Designing a minibinder for a Frankia anti-sigma factor antagonist

The starting design is a 93-residue helical minibinder that lays its first and third helices against a putative anti-sigma factor antagonist from Frankia, represented here by a partial sequence. All structures are modeled, and every effect on binding is a computed estimate that no experiment has tested.

Target sequence: MRGEIDLASVGALRSALFAAVRGGSPTVVVDLAEVDFLDALGLGALVAARTRARASGQRLVVIGARPLTYRLFALTNLAAPFDVRHH

Starting binder sequence: MSKLQKPVMAFLELMDELAKAGPEKREEIAKKIVKTLKKIKKEVEKKEKESEDEEKVEELKAVFKMFIKQVERLMKKIGVKPPTKILKELMKF

A model of the two together, with the target as the first chain:
Amino acid sequence: MRGEIDLASVGALRSALFAAVRGGSPTVVVDLAEVDFLDALGLGALVAARTRARASGQRLVVIGARPLTYRLFALTNLAAPFDVRHH
Amino acid sequence: MSKLQKPVMAFLELMDELAKAGPEKREEIAKKIVKTLKKIKKEVEKKEKESEDEEKVEELKAVFKMFIKQVERLMKKIGVKPPTKILKELMKF
């Protein structure tokens, strides 16, 4: 597991997701290609962003998930809600 | 056909809420997190009983245990006393 997760690191992710949703695109694309590890806090930020996007009629899509991250989405049945693309 | 998705999404959203919450709401959110973890455990136990794929079930159990450890870590960081006995019991399959 990567090192300890703190509130500052998830905060930056949350802010970036919120800014993308506020941009108003019909589809908000979240590219995880550079993400080595995504924990419950990171997934939580994604879920919160998805909820906000859906309230505005937008769709949040996850791309570039590395194999271990993709496996996490699959095991928890989150692949469909995020339209996770297998690459 | 898993009923796992809804309680997992609820749990993850509550984790985000807890991380952002001010002191006055932290305990309320933490209680909801524990309640949702109990729902997730029930769904994992159903998969354990019904699934043909033992490897997937063991991986799912490992993810669930990881979620519990992350809950405990977050609660400690924000000054909420973790319900350690309850969390330990949830990790037992």

Residues belong to the binder unless marked as the target's. The middle of the interface is largely hydrophobic. On helix 1, V8, M9, L12 and M15 cover a surface that includes target A40, L41, L43, V47, L78 and P81. On helix 3, V63 meets target L72, M66 meets target F37, and F67 sits among target A40, L43 and T76.

Polar contacts surround this center. D16 and E59 form salt bridges with target R14 and R71, respectively. Hydrogen bonds join S2 to target N77, E13 to target T51, and Q70 to the backbone of target A40. Each new design is made from, and compared with, the best so far, called the incumbent.

1. The model suggests that F11I/F67M leaves affinity for the target far lower than before. In the incumbent, F11 only grazes target A40, while F67 is lodged against target A40, L43 and T76. The variant cannot be placed reliably, so its contacts are unknown. Losing two aromatic rings could weaken the interface or the binder's own packing, and both changes are dropped.

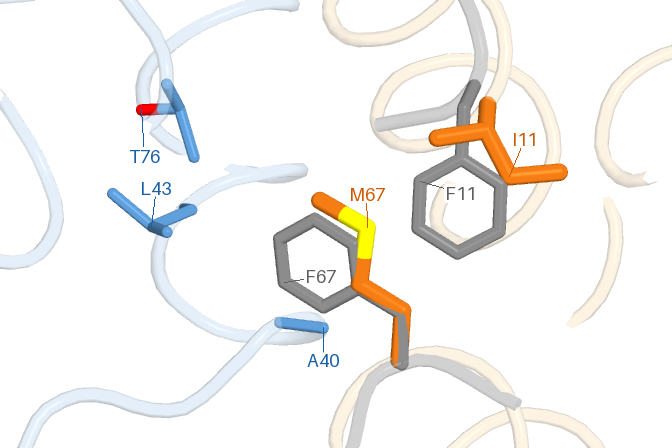
F11I/F67M near target A40, L43 and T76, with old side chains gray, new ones orange and target residues blue. Each close-up shows one of several predicted models, with close polar atoms joined by dashes; the text follows the consensus of the predictions, so the two can differ.

2. For mutant K56A/K77A, predicted binding is about preserved. K56 lightly brushes target R71 and L75, as does the alanine replacing it, and position 77 has no lasting contact in either form. These lysines appear to contribute little, and the incumbent stays.

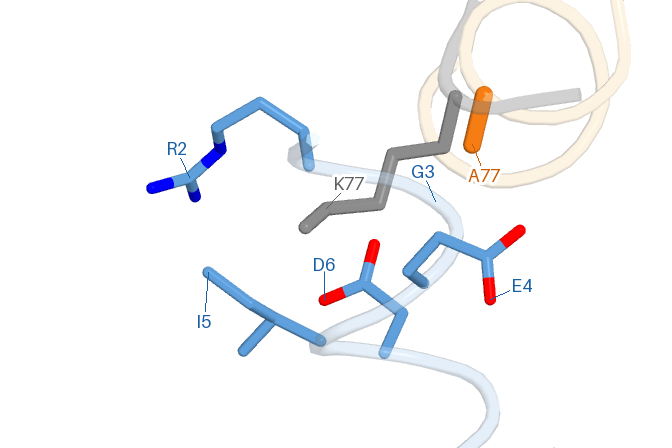
K77A, shown with target R2, G3, E4, I5 and D6.

3. Per the model, V8P/E13K/F67I probably lowers affinity sharply. V8 had rested on target T76 and L78, E13 had hydrogen-bonded to target T51, and F67 had occupied the central patch. No dependable bound arrangement remains. Proline tends to disrupt helices, lysine reverses the charge, and isoleucine is smaller than phenylalanine, so any of the three could be responsible. None is kept.

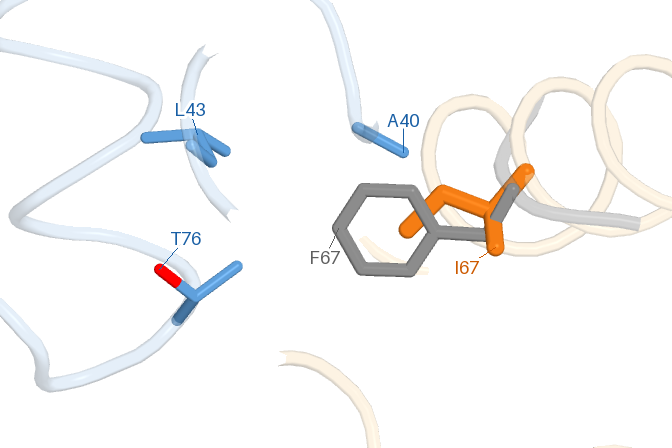
F67I overlaid on the earlier design's pose, beside target A40, L43 and T76.

4. The model suggests that L12I/Q70E leaves affinity much lower, and the design is set aside. L12 had fitted against target A40, L43 and V47, and Q70 had lain beside target D39 while bonding to the backbone of target A40. With no trustworthy new pose, we can only infer causes: branching nearer the backbone may spoil the fit at position 12, and glutamate may be repelled by target D39.

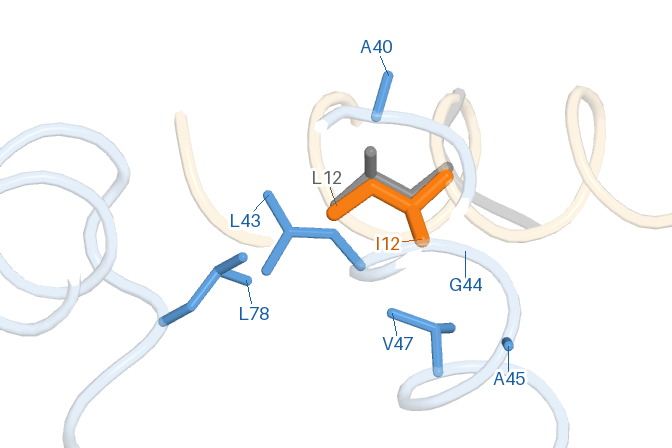
L12I overlaid on the earlier design's pose, among target A40, L43, V47 and L78.

5. For mutant D16N/E59W, predicted binding is diminished. N16 still touches target G44, but holds target R14 through a hydrogen bond in place of a salt bridge. W59 lies against target R71 and L75 without the former charge pairing. K20 also ceases to crowd the like-charged target R14, but any relief seems outweighed by the loss of both salt bridges. The incumbent keeps its acidic residues.

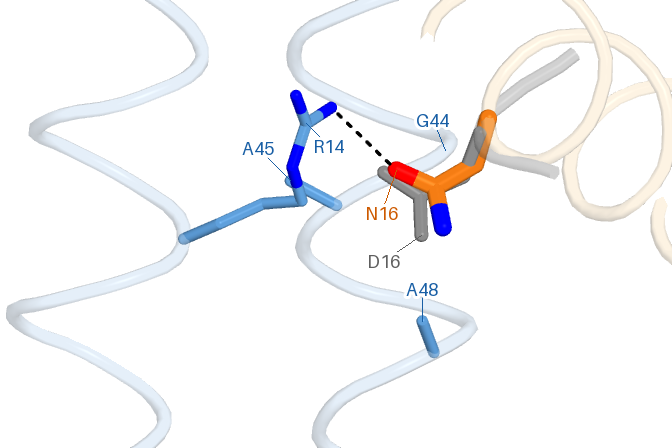
D16N beside target R14, G44, A45 and A48.

6. Per the model, L12M/K56S/V63I probably causes a large loss of affinity. The incumbent has L12 in the hydrophobic center, V63 on target L72 and K56 at the rim, whereas the variant has no credible placement and is discarded. Since position 56 has already tolerated alanine, suspicion falls on the altered shapes at 12 and 63, though their effects cannot be separated.

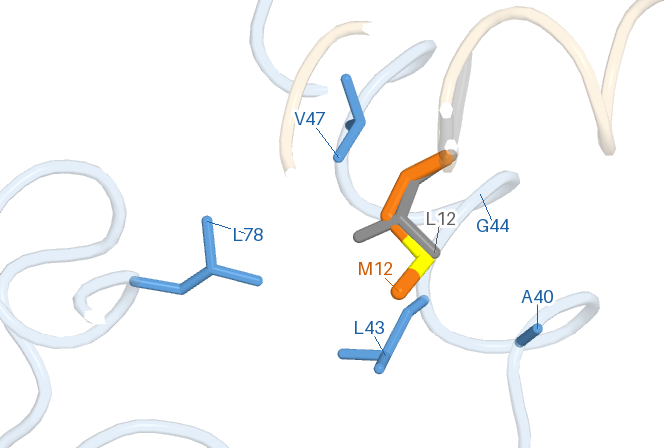
L12M among target A40, L43, G44, V47 and L78.

7. The model suggests that M66R leaves affinity higher than before. Both methionine and arginine lie against target F37, so the contacts alone do not explain the gain. Arginine can set its positive guanidinium group against an aromatic ring and also tolerates water well, either of which might suit this spot. M66R is carried forward in the new incumbent.

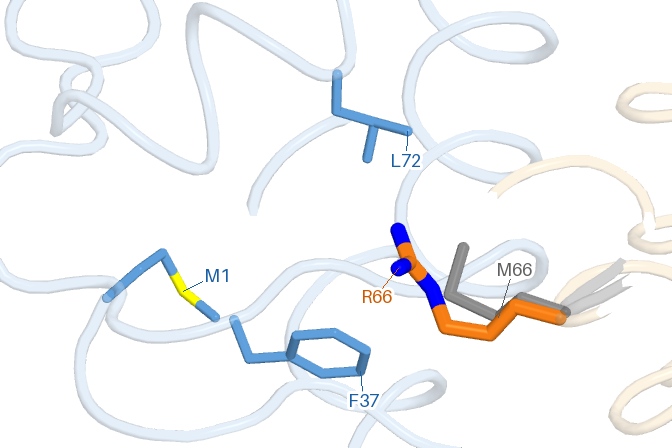
M66R with target M1, F37 and L72.

8. For mutant K20R/K56I, computed binding is essentially preserved. R20, like the lysine before it, places a positive charge against target R14, so any repulsion presumably persists. K56 leans on target L75 in this incumbent, whereas I56 only skims target R71 and L75. Neither change is adopted.

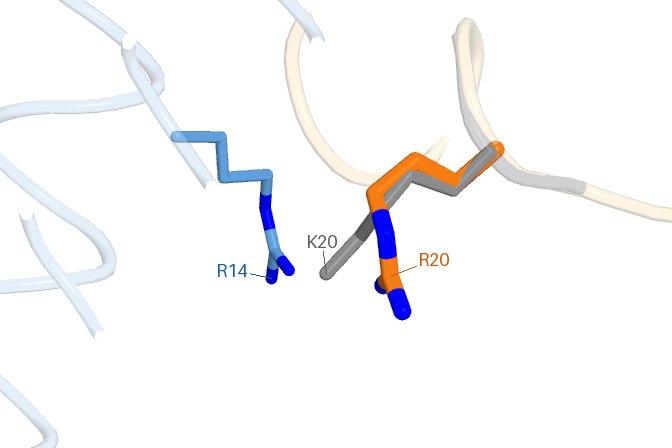
K20R next to target R14.

9. Per the model, M15L/E27K/Q70N probably boosts affinity. L15 retains methionine's contacts with target A40 and L41, and position 27, on helix 2, has no persistent target contact before or after. The shorter N70 keeps glutamine's contacts with target D39 and A40, including the backbone hydrogen bond. Elsewhere, L12 gains target G44, D16 gains target A48 and F67 gains target L72, while L74 leaves target L7. This suggests a subtle reseating that cannot be assigned to one change. All three enter the incumbent.

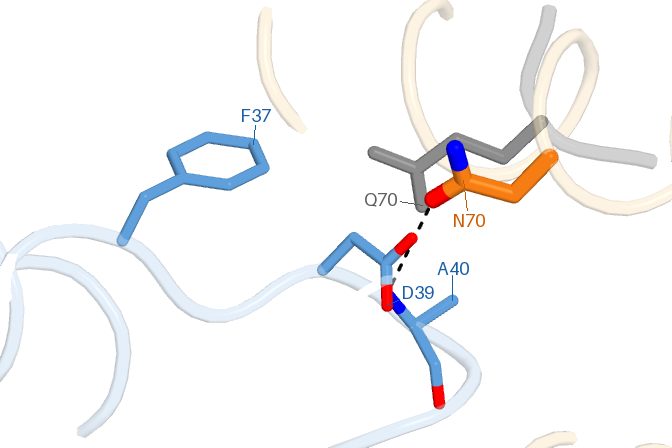
Q70N beside target F37, D39 and A40.

10. The model suggests that L4E/E59N/F67L leaves affinity far below the incumbent's. Previously L4 touched target T76, E59 paired with target R71, and F67 spanned target A40, L43, L72 and T76. The variant yields no reliable complex and is dropped. Putting a charge at a packing position, removing a salt-bridging acid and shrinking a central side chain are all plausible costs.

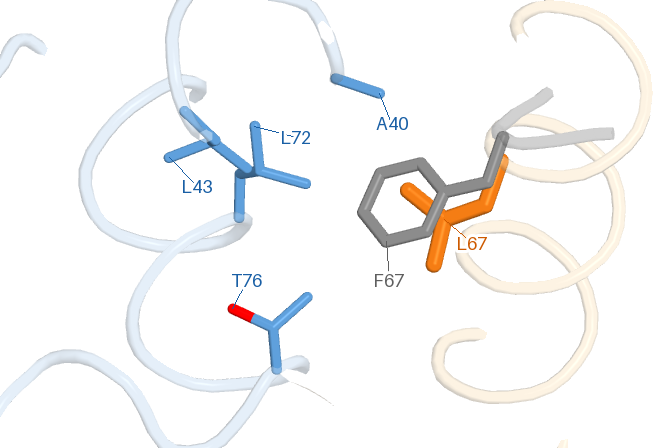
F67L among target A40, L43, L72 and T76.

11. For mutant K20N/F67W, predicted binding is enhanced. N20 stays against target R14 without bringing a like charge to it. W67 keeps target A40, L43 and T76 but gives up target L72. Meanwhile L12 trades target G44 for target L78, and D16 adds packing against target R14. Relief of repulsion, a broader ring over the hydrophobic patch, or both could account for the gain. This design becomes the incumbent.

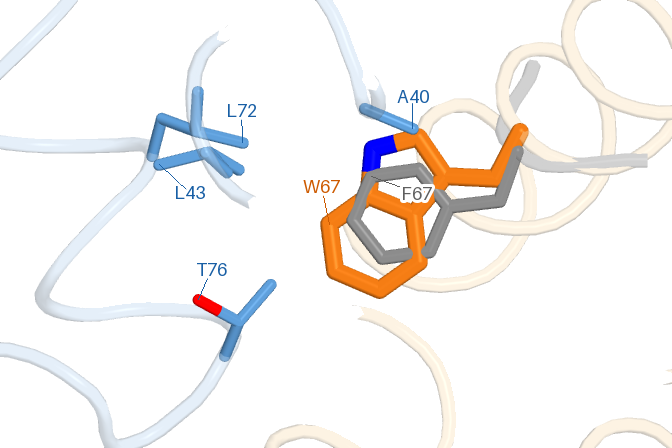
F67W among target A40, L43, L72 and T76.

12. Per the model, R73S probably does not alter affinity appreciably. Arginine reaches target L7, but the short serine makes no stable contact, and S2 also loses its packing against target N77. These outlying contacts seem to be worth little. The incumbent is retained.

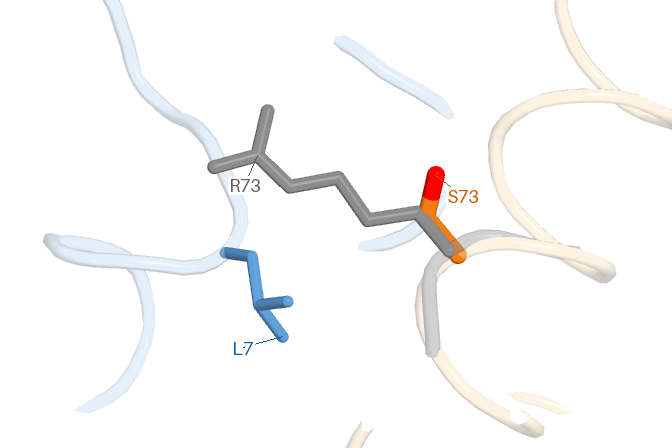
R73S near target L7.

13. The model suggests that R73S/K77A leaves affinity about where it was. Both long side chains rest on target L7 in the incumbent; afterward S73 is disengaged and A77 only brushes it. Packing also lapses between L4 and target N77, F11 and target A40, and N70 and target D39. Close contact with target L7 thus appears dispensable, but the changes bring no gain and are not kept.

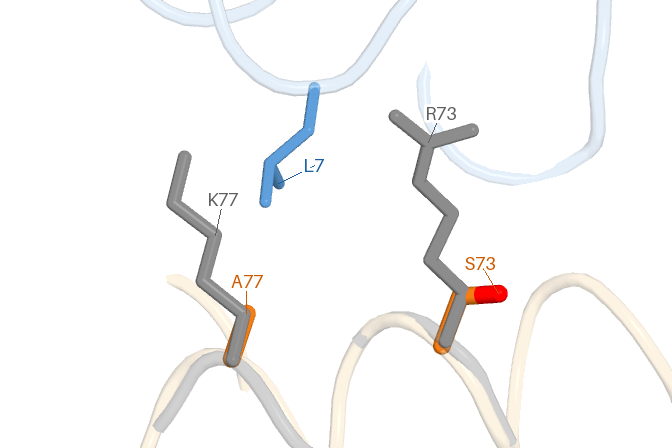
R73S/K77A near target L7.

14. For mutant K56A, modeled binding is roughly preserved. Lysine's contact with target L75 gives way to a glancing approach to target R71 and L75. Made alone, this change supports the inference that the long side chain at this rim position adds little. The incumbent stands.

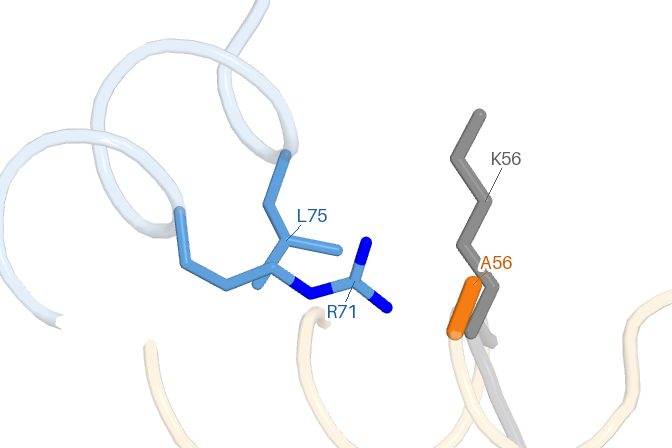
K56A beside target R71 and L75.

15. Per the model, L15M probably makes little difference to affinity. Restoring the original methionine maintains the contacts with target A40 and L41, so either hydrophobic side chain seems to serve. This hints that the gain in design 9 owed more to Q70N or E27K, although the binder has changed since then. L15 remains in the incumbent.

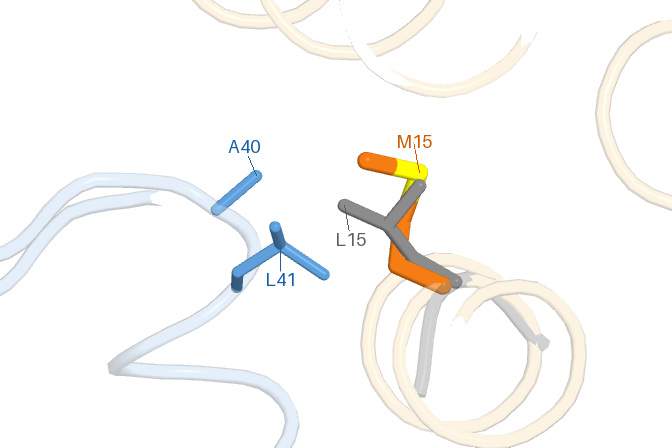
L15M against target A40 and L41.

16. The model suggests that K56A/R73S/M91K leaves affinity much as it was. The contacts of K56 with target L75 and of R73 with target L7 become marginal, and position 91, on helix 4, makes no sustained contact with either side chain. The periphery appears to tolerate several changes at once, and the incumbent holds.

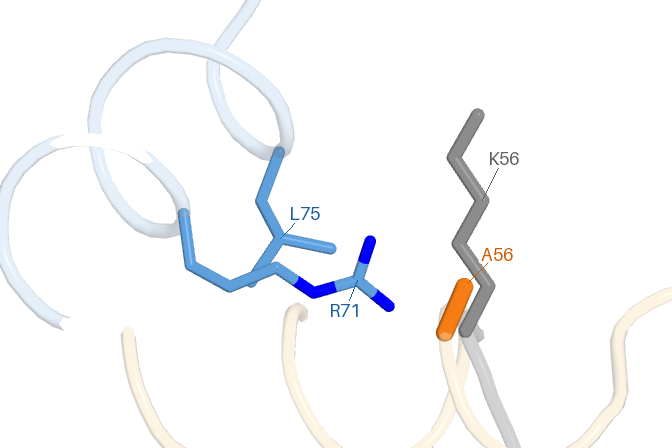
K56A with target R71 and L75.

17. For mutant E13V/D16P/E59A, predicted binding is greatly diminished. V13 touches target V47 and A48 but lacks the hydrogen bond to target T51. P16 retains only target G44 and A59 only target L75, so both salt bridges vanish. L4, F11 and L12 also lose target N77, A40 and L78, respectively. Loss of the polar anchors is a likely cause, as in design 5, and proline may additionally distort helix 1. The changes are rejected.

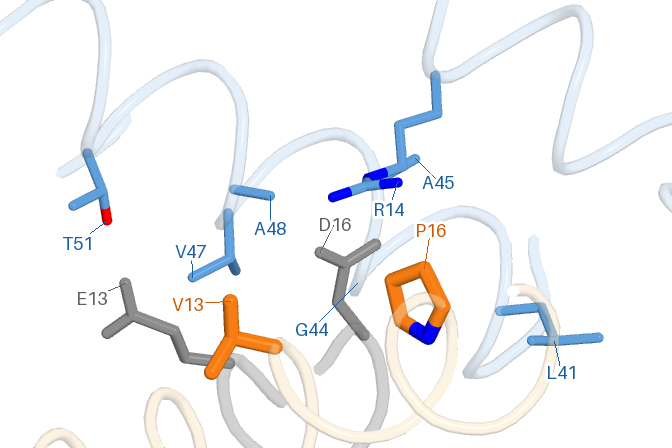
E13V/D16P with target R14, G44, V47, A48 and T51.

The best design overall is design 11, which carries M15L/K20N/E27K/M66R/F67W/Q70N relative to the start. It is predicted to bind far better than the starting design, and its interface is modeled with confidence.

Final binder sequence: MSKLQKPVMAFLELLDELANAGPEKRKEIAKKIVKTLKKIKKEVEKKEKESEDEEKVEELKAVFKRWIKNVERLMKKIGVKPPTKILKELMKF

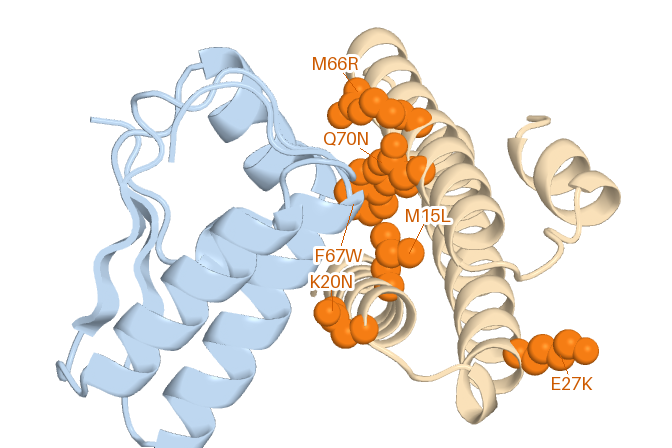
The whole final complex, with the target pale blue, the binder pale orange and side chains that differ from the start as orange spheres.

For this target, the predictions favor a closely fitted hydrophobic center over target A40, L43, V47, T76 and L78. That means leucine at binder position 12 and a large aromatic at 67, tryptophan in the best design, supported by V8, M9, V63 and either leucine or methionine at 15. Every design that replaces L12 or removes the ring at 67 fares far worse, although each also carries other changes.

Around that center, the predictions favor acidic side chains at 16 and 59 to pair with target R14 and R71, and arginine at 66 against target F37. The best design also has glutamate at 13 bonding to target T51, a neutral amide at 70 for the backbone of target A40, and a neutral residue at 20 beside target R14. Positions 56, 73, 77 and 91 tolerate the substitutions tried. The modeled results argue against losing the salt bridges or shrinking the central aromatic and, less directly, against proline within helix 1 or a negative charge beside target D39.